An arginine on a helix of the target, large ribosomal subunit protein bL20 from Erythrobacter litoralis, sits in a ring of glutamates supplied by the starting minibinder, a three-helix design of 94 residues.

Target sequence: MPRIKRGVTTRQKHKRLLDQAKGYRGRRKNTIRIARQAVEKAGQYAYRDRKVKKRSFRALWIQRINAAVRAEGLTYSQFMHGVKLAGIELDRKVMADLAMNEEAAFKSVIDQAKAALPA

Starting binder: GKSREELEEEIEELLIQWEDLIIAQYRRALEVRGNKELSRRIYSQAKSAEAHLDNYERIRKKVEAGELTKPKIQLVIAFMQAILARFQRKFNQN

Predicted structure:
């Protein structure tokens, strides 16, 4: 008889896969940091021409999120409440980036937030 | 539908793909450093991608802790896939 119980053996294999991935990804995170730092040192991108605009970007993020959600019939506050109720764990910076650069993906976030709001 | 274990494994596989993309793009920005405009554009896009990766890693921890339902996990996976494809297209335009 094949022993293909989907819960028992799969659970142990699952844990081992996740443990292996965790170690691999820790090494990859260090590799990212080293590569980024090499670029920054070589190009002197150490935030010189970007540091001035950094202080105003929170308002810009909110403005961009607000514009996208208003087109779908929500205020910013309603949207953020719906995001919380839906358990959507994307932070504001990521959501602003989606609103600017990935309209279809952000519309899916809006739809999920709308569905979570009380009628 | 997919089991919770399958969804968790998908997240790990996607995180590796995100990391590989980001590493490759930082290395390319270094390789093309003689072209300052191009190198700066690739660097900026790679930094933006890294911000997404940081958020997804925080989400992965919540998934591991059992704090998200399967529909929420599926939503995150869909976003990770769609946005990864978008960054790939941006990098291909460079």
């Amino acid at each position: 008889m094949p022993r293909i119980k989907r819960g028992v053996t799969t659970r142990q294999k699952h844990k081992r896969l996740l443990d292996q991935a965790k170690g691999y990804r820790g090494r990859r995170k260090n590799t990212i940091r080293i590569a980024r730092q090499a670029v920054e040192k070589a190009g002197q991108y150490a935030y010189r021409d970007r540091k001035v605009k950094k202080r105003s970007f929170r308002a810009l993020w909110i403005q961009r999120i607000n514009a996208a959600v208003r087109a779908e019939g929500l205020t910013y506050s309603q949207f953020m409440h719906g995001v919380k109720l839906a358990g959507i764990e994307l932070d504001r910076k990521v959501m602003a980036d989606l609103a600017m650069n990935e309209e279809a993906a952000f519309k899916s976030v809006i739809d999920q937030a709308k569905a979570a709001l009380p009628a | 539908g997919k089991s919770r274990e399958e969804l968790e494994e998908e997240i790990e596989e996607l995180l590796i793909q995100w990391e590989d993309l980001i590493i490759a793009q930082y290395r390319r920005a270094l390789e093309v450093r003689g072209n300052k405009e191009l190198s700066r554009r690739i660097y900026s896009q790679a930094k933006s991608a890294e911000a997404h990766l940081d958020n997804y890693e925080r989400i992965r921890k919540k998934v591991e802790a059992g704090e998200l339902t399967k529909p929420k996990i599926q939503l995150v996976i869909a976003f990770m896939q769609a946005i990864l494809a978008r960054f790939q297209r941006k990098f291909n335009q460079n």

That arginine is target R25. Every structure and every effect on binding described here is computed rather than measured. Each candidate makes substitutions in the parent sequence, the best binder so far.

## Positions 5 and 55

What do E5A and N55R do together? Predicted binding is essentially unchanged, so the parent sequence stays. Alanine still touches target H14. On helix 2, arginine trades hydrogen bonds to the backbone of target E89 and D91 for a salt bridge with D91, perhaps an even exchange.

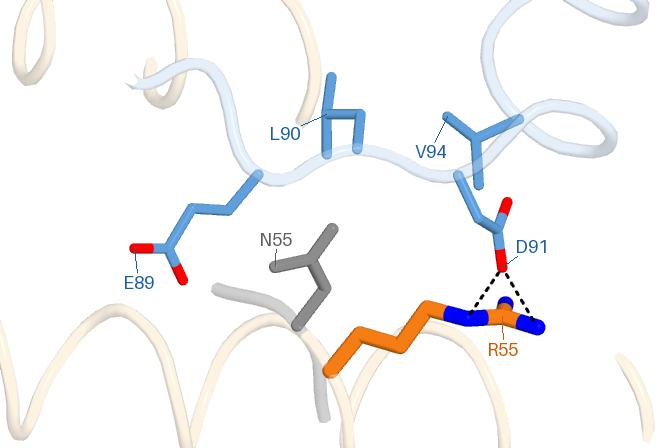
N55R near target E89, L90, D91 and V94, with the old side chain gray, the new one orange and target residues blue. Here and below, any dashes link polar atoms that lie close in one sampled model; the text follows the consensus of the predictions, so the two can differ.

## Positions 15 and 43

How about L15Q with Y43R? This candidate comes out ahead in the prediction and becomes the parent sequence. Glutamine only grazes target R25, where leucine rested against it. Arginine keeps target V39 and Y45 but drops the hydrogen bond to E40. These thinner contacts do not explain the gain.

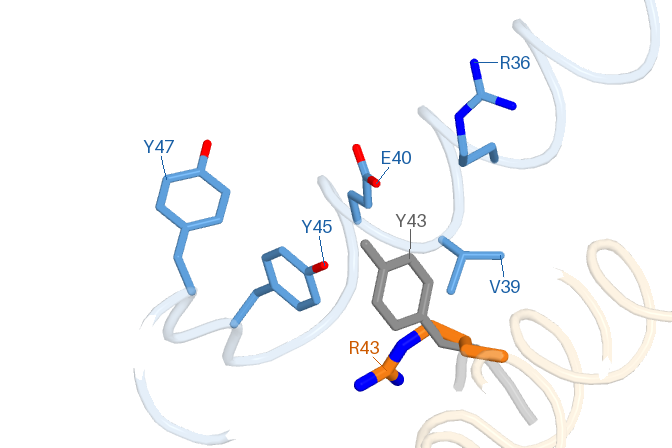
Y43R beside target V39, E40 and Y45.

## Positions 43 and 72

Suppose we make R43Y and K72Q? The result is probably a predicted loss, and neither is kept. Tyrosine recovers its hydrogen bond to target E40, and glutamine bonds to the backbone of target A86. Elsewhere, binder S48 loses its bond to target D97, which may offset them.

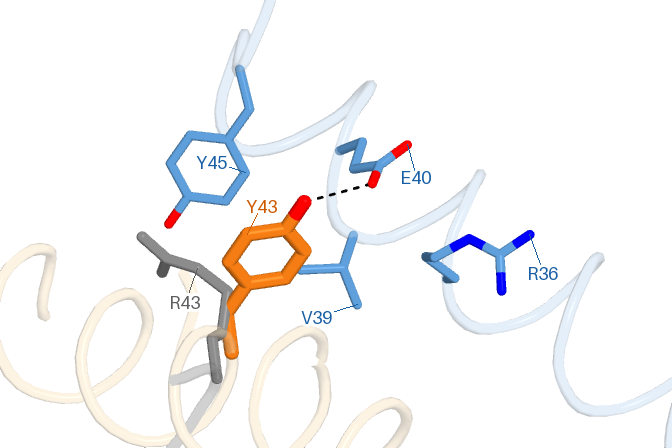
R43Y with target R36, V39, E40 and Y45.

## Positions 50, 55 and 62

What follows from E50Q, N55K and K62H? Predicted binding is reduced, and the candidate is set aside. Binder position 50 exchanges its salt bridge with target R36 for a hydrogen bond, position 62 loses its bridge to target E89, and lysine 55 holds only that residue's backbone. The lost charge pairs may matter, but the binder also shifts.

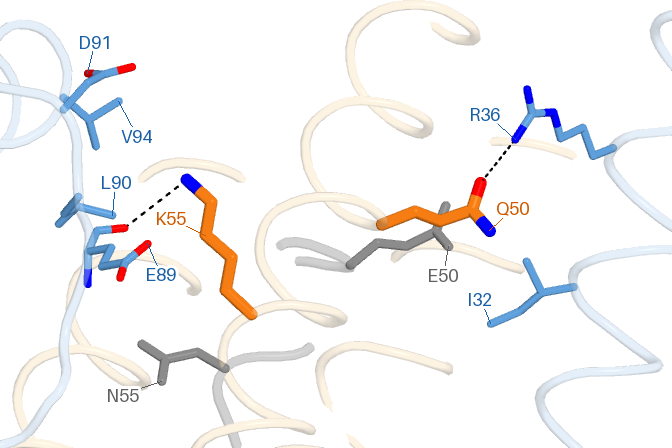
N55K and E50Q among target I32, R36, E89 and D91.

## Positions 9 and 12

How do two tyrosines, E9Y and E12Y, fare on helix 1? They probably come out behind in the prediction, so the glutamates stay. Both rings lie against target L18, but the hydrogen bond from position 9 to target H14 and the salt bridge from 12 to target R25 disappear. Added bulk seems a poor replacement for those polar links.

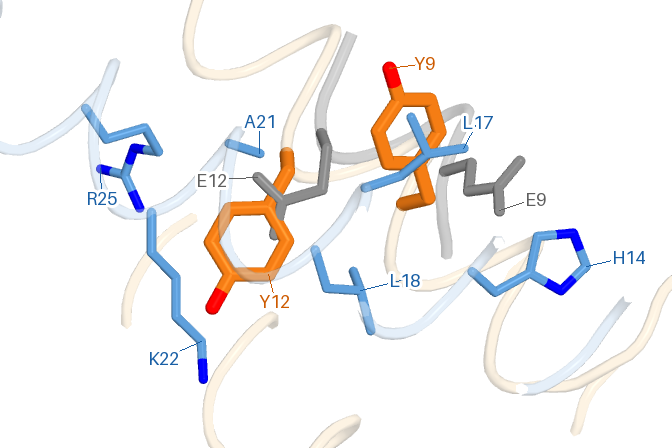
E12Y and E9Y along target H14, L18, A21 and R25.

## Positions 5 and 43

What if E5A accompanies R43Y? The pair is predicted to be damaging and is dropped. Tyrosine again bonds to target E40, while alanine forfeits the salt bridge that binder E5 makes with target R11 in this parent sequence. Neither change is isolated.

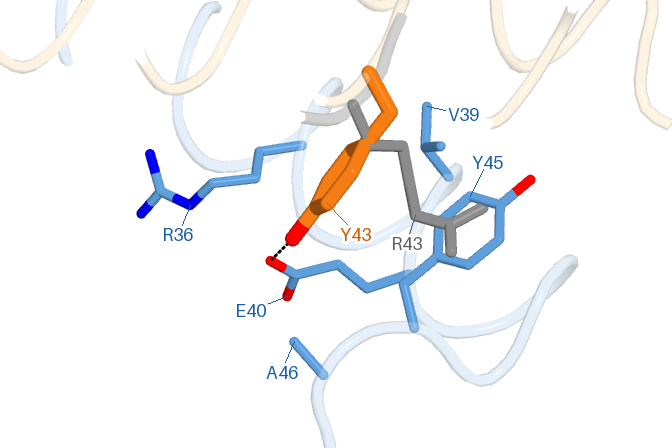
R43Y near target V39, E40, Y45 and A46.

## Positions 47 and 79

Do the conservative substitutions K47R and F79Y matter? They are predicted to be deleterious, and neither carries forward. Arginine pairs with target D49 but approaches the like charge of R48. Tyrosine gains a hydrogen bond to target Q112 and loses L90. Charge repulsion, or a hydroxyl in nonpolar surroundings, could be responsible.

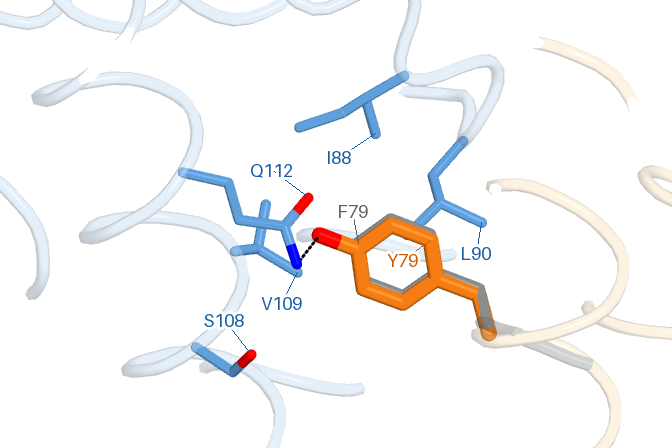
F79Y among target I88, L90, V109 and Q112.

## Positions 5 and 86

And E5A with R86M? This is a predicted loss, leaving the parent sequence in place. Methionine touches target A105 just as arginine does, while alanine again gives up the bridge to target R11, a possible cost.

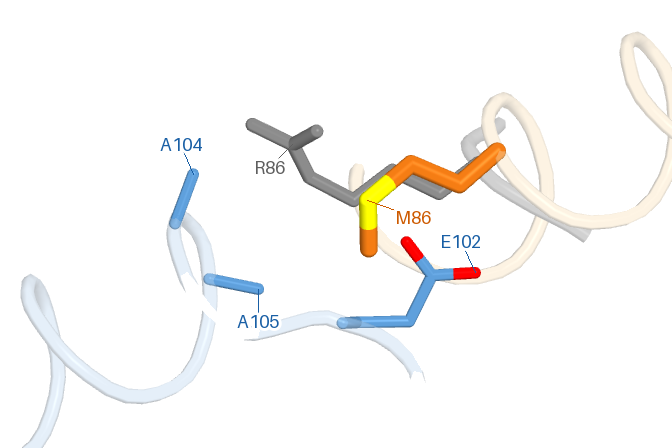
R86M beside target E102, A104 and A105.

## Positions 43, 72 and 86

Where do R43Y, K72Q and R86Y lead together? To a large predicted gain, and all three enter the parent sequence. Binder Y43 bonds to target E40, binder Q72 makes only glancing contact, and position 86 moves from target A105 to V94 and D97 as the binder repositions.

The first two substitutions alone are probably a predicted loss, so R86Y makes the difference in this setting. Its ring may favor the new placement by lying against the target valine.

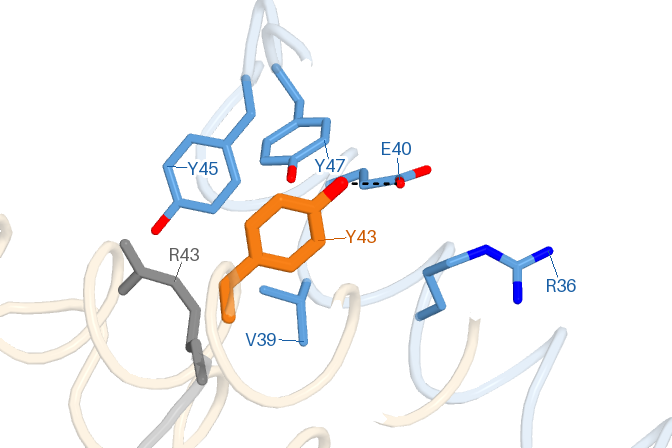
R43Y amid target V39, E40, Y45 and Y47.

## Positions 9 and 86

What happens with E9A and Y86M? Predicted binding is sharply reduced, and both are discarded. Alanine cannot hydrogen-bond to target H14, and binder E5 and E8 also leave that histidine. Methionine retains target V94 and D97 and adds L98, though a flexible chain may fit less well than a ring. Either site could account for the drop.

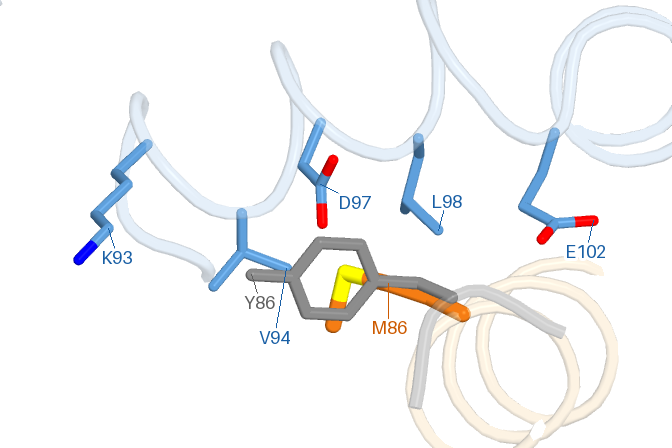
Y86M against target V94, D97 and L98.

## Positions 47 and 55

How does the target receive the nonpolar pair K47V and N55M? The pair is predicted to be neutral and is not adopted. Position 47 moves from target Y47 to R48 and D49. Methionine stays against target I88 and E89 without asparagine's hydrogen bonds to the backbone, suggesting those bonds are dispensable.

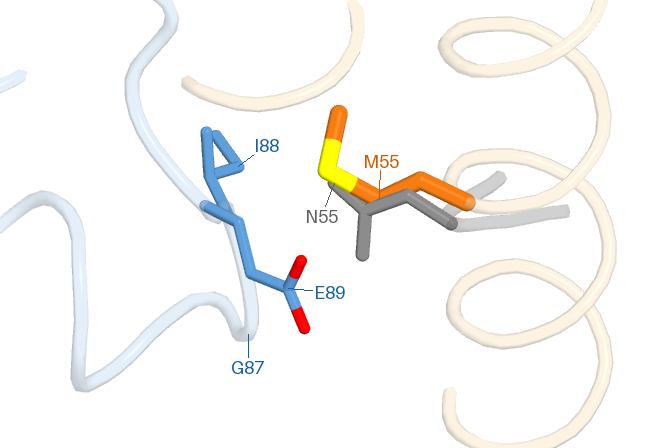
N55M by target G87, I88 and E89.

## Positions 13, 19 and 86

What would you expect from E13R, E19Q and Y86R? The candidate falls far behind in the prediction and is rejected. Position 13 loses its salt bridge with target R3, glutamine adds a bond to the backbone of target R25, and arginine 86 leaves target V94 to pair with D97 and E102. The binder shifts too. Making helix 1 less negative plausibly suits this basic surface poorly, though the three effects cannot be separated.

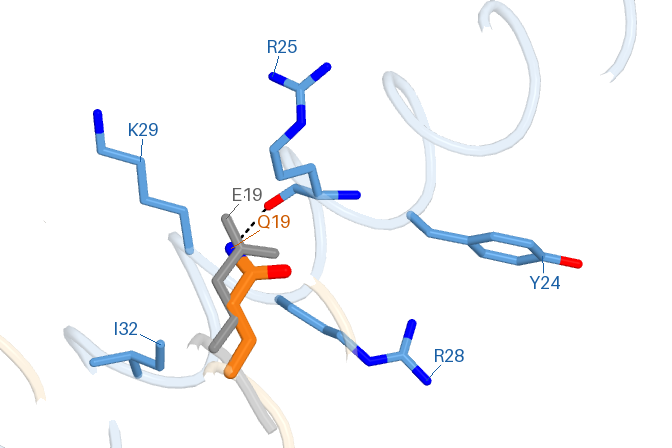
E19Q facing target R25, R28 and I32.

## Positions 15 and 27

What comes of Q15L and R27A? Predicted binding is slightly improved, giving a new parent sequence. Leucine settles back against target R25, whose long hydrocarbon stem can support nonpolar packing. Alanine removes only a faint contact with target T31. The restored packing may help, but the credit belongs to the pair.

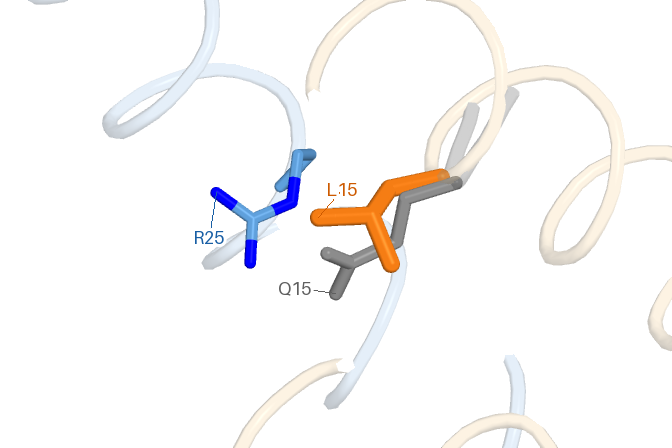
Q15L next to target R25.

## Positions 55 and 86

What if Y86R comes with N55Q? This combination is predicted to be tolerated, with no gain to carry forward. Glutamine keeps a bond to the backbone of target E89, and arginine again swaps target V94 for salt bridges with D97 and E102. Tyrosine therefore seems replaceable here, which points toward E13R or E19Q in the earlier large loss.

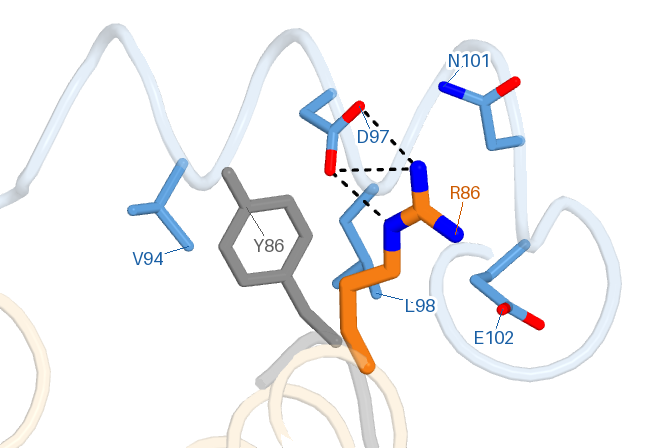
Y86R among target V94, D97, N101 and E102.

## Positions 30 and 55

Does anything change with L30Y and N55R? Predicted binding stays about level, and the parent sequence stands. Tyrosine keeps target A38 and V39 and reaches A42, while arginine replaces backbone hydrogen bonds with a salt bridge to target E89. Both sites appear to have room to spare.

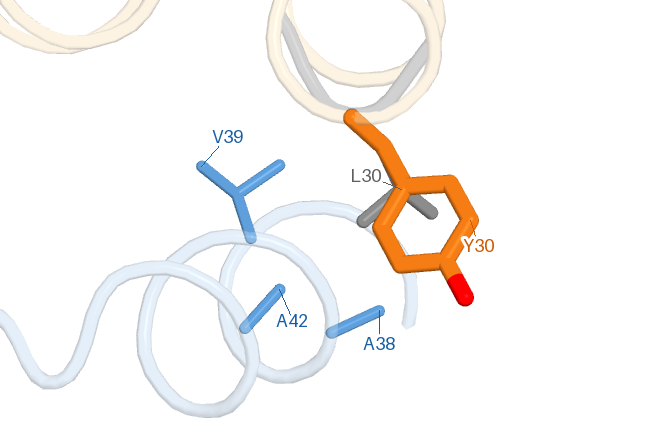
L30Y over target A38, V39 and A42.

## Positions 55 and 78

What about N55S with A78I? The result is a slight predicted loss, so neither stays. The short serine scarcely reaches target E89 and loses the backbone bonds. Isoleucine adds target S108 to alanine's contacts with V109 and Q112. Reduced packing at 55 or crowding at 78 might explain it.

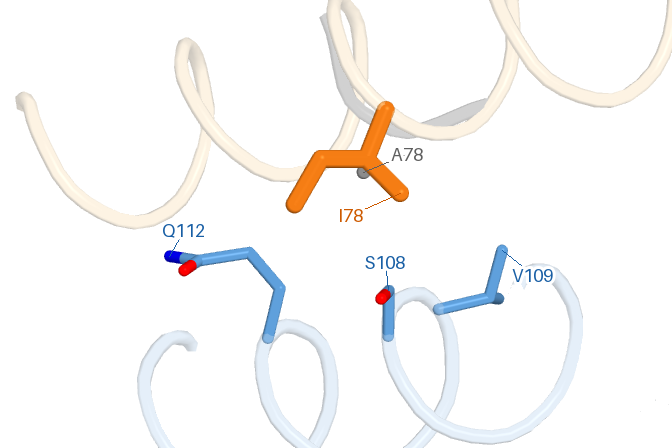
A78I against target S108, V109 and Q112.

## What the target favors

The best design carries R27A, K72Q and R86Y, with L15 and Y43 restored. It comes out far ahead of the start in the prediction, and its interface is modelled with confidence.

Final binder: GKSREELEEEIEELLIQWEDLIIAQYARALEVRGNKELSRRIYSQAKSAEAHLDNYERIRKKVEAGELTKPQIQLVIAFMQAILAYFQRKFNQN

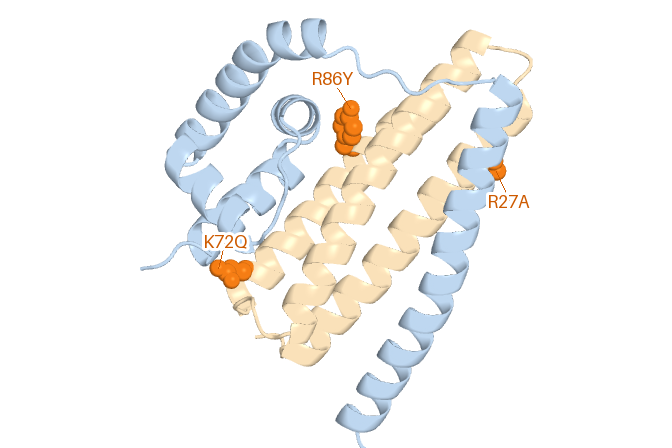
The whole final complex, with the target pale blue, the binder pale orange and side chains that differ from the start as orange spheres.

The predictions favor an acidic helix 1, with binder E9 bonding to target H14, and binder E12, E19 and D20 pairing with target R25 and R28. Beside them, binder L15 and I16 cover target R25, while binder I22, I23, Y26 and L30 spread over the patch around target I32 and V39. On helix 2, E50, D54 and E57 meet target R36 and K29.

On helix 3, the favored design places nonpolar L75 and F79 against target I88, and Y86 against target V94 and D97. Arginine can also serve at 86 when paired with N55Q. Binder position 55 is permissive, accepting asparagine, glutamine, methionine or arginine in the combinations tried.

The predictions discourage stripping acidic residues from the face that meets the target's arginines, and candidates with methionine at 86 or tyrosine at 79 also fall behind. Because those substitutions come in groups, each warning is an inference.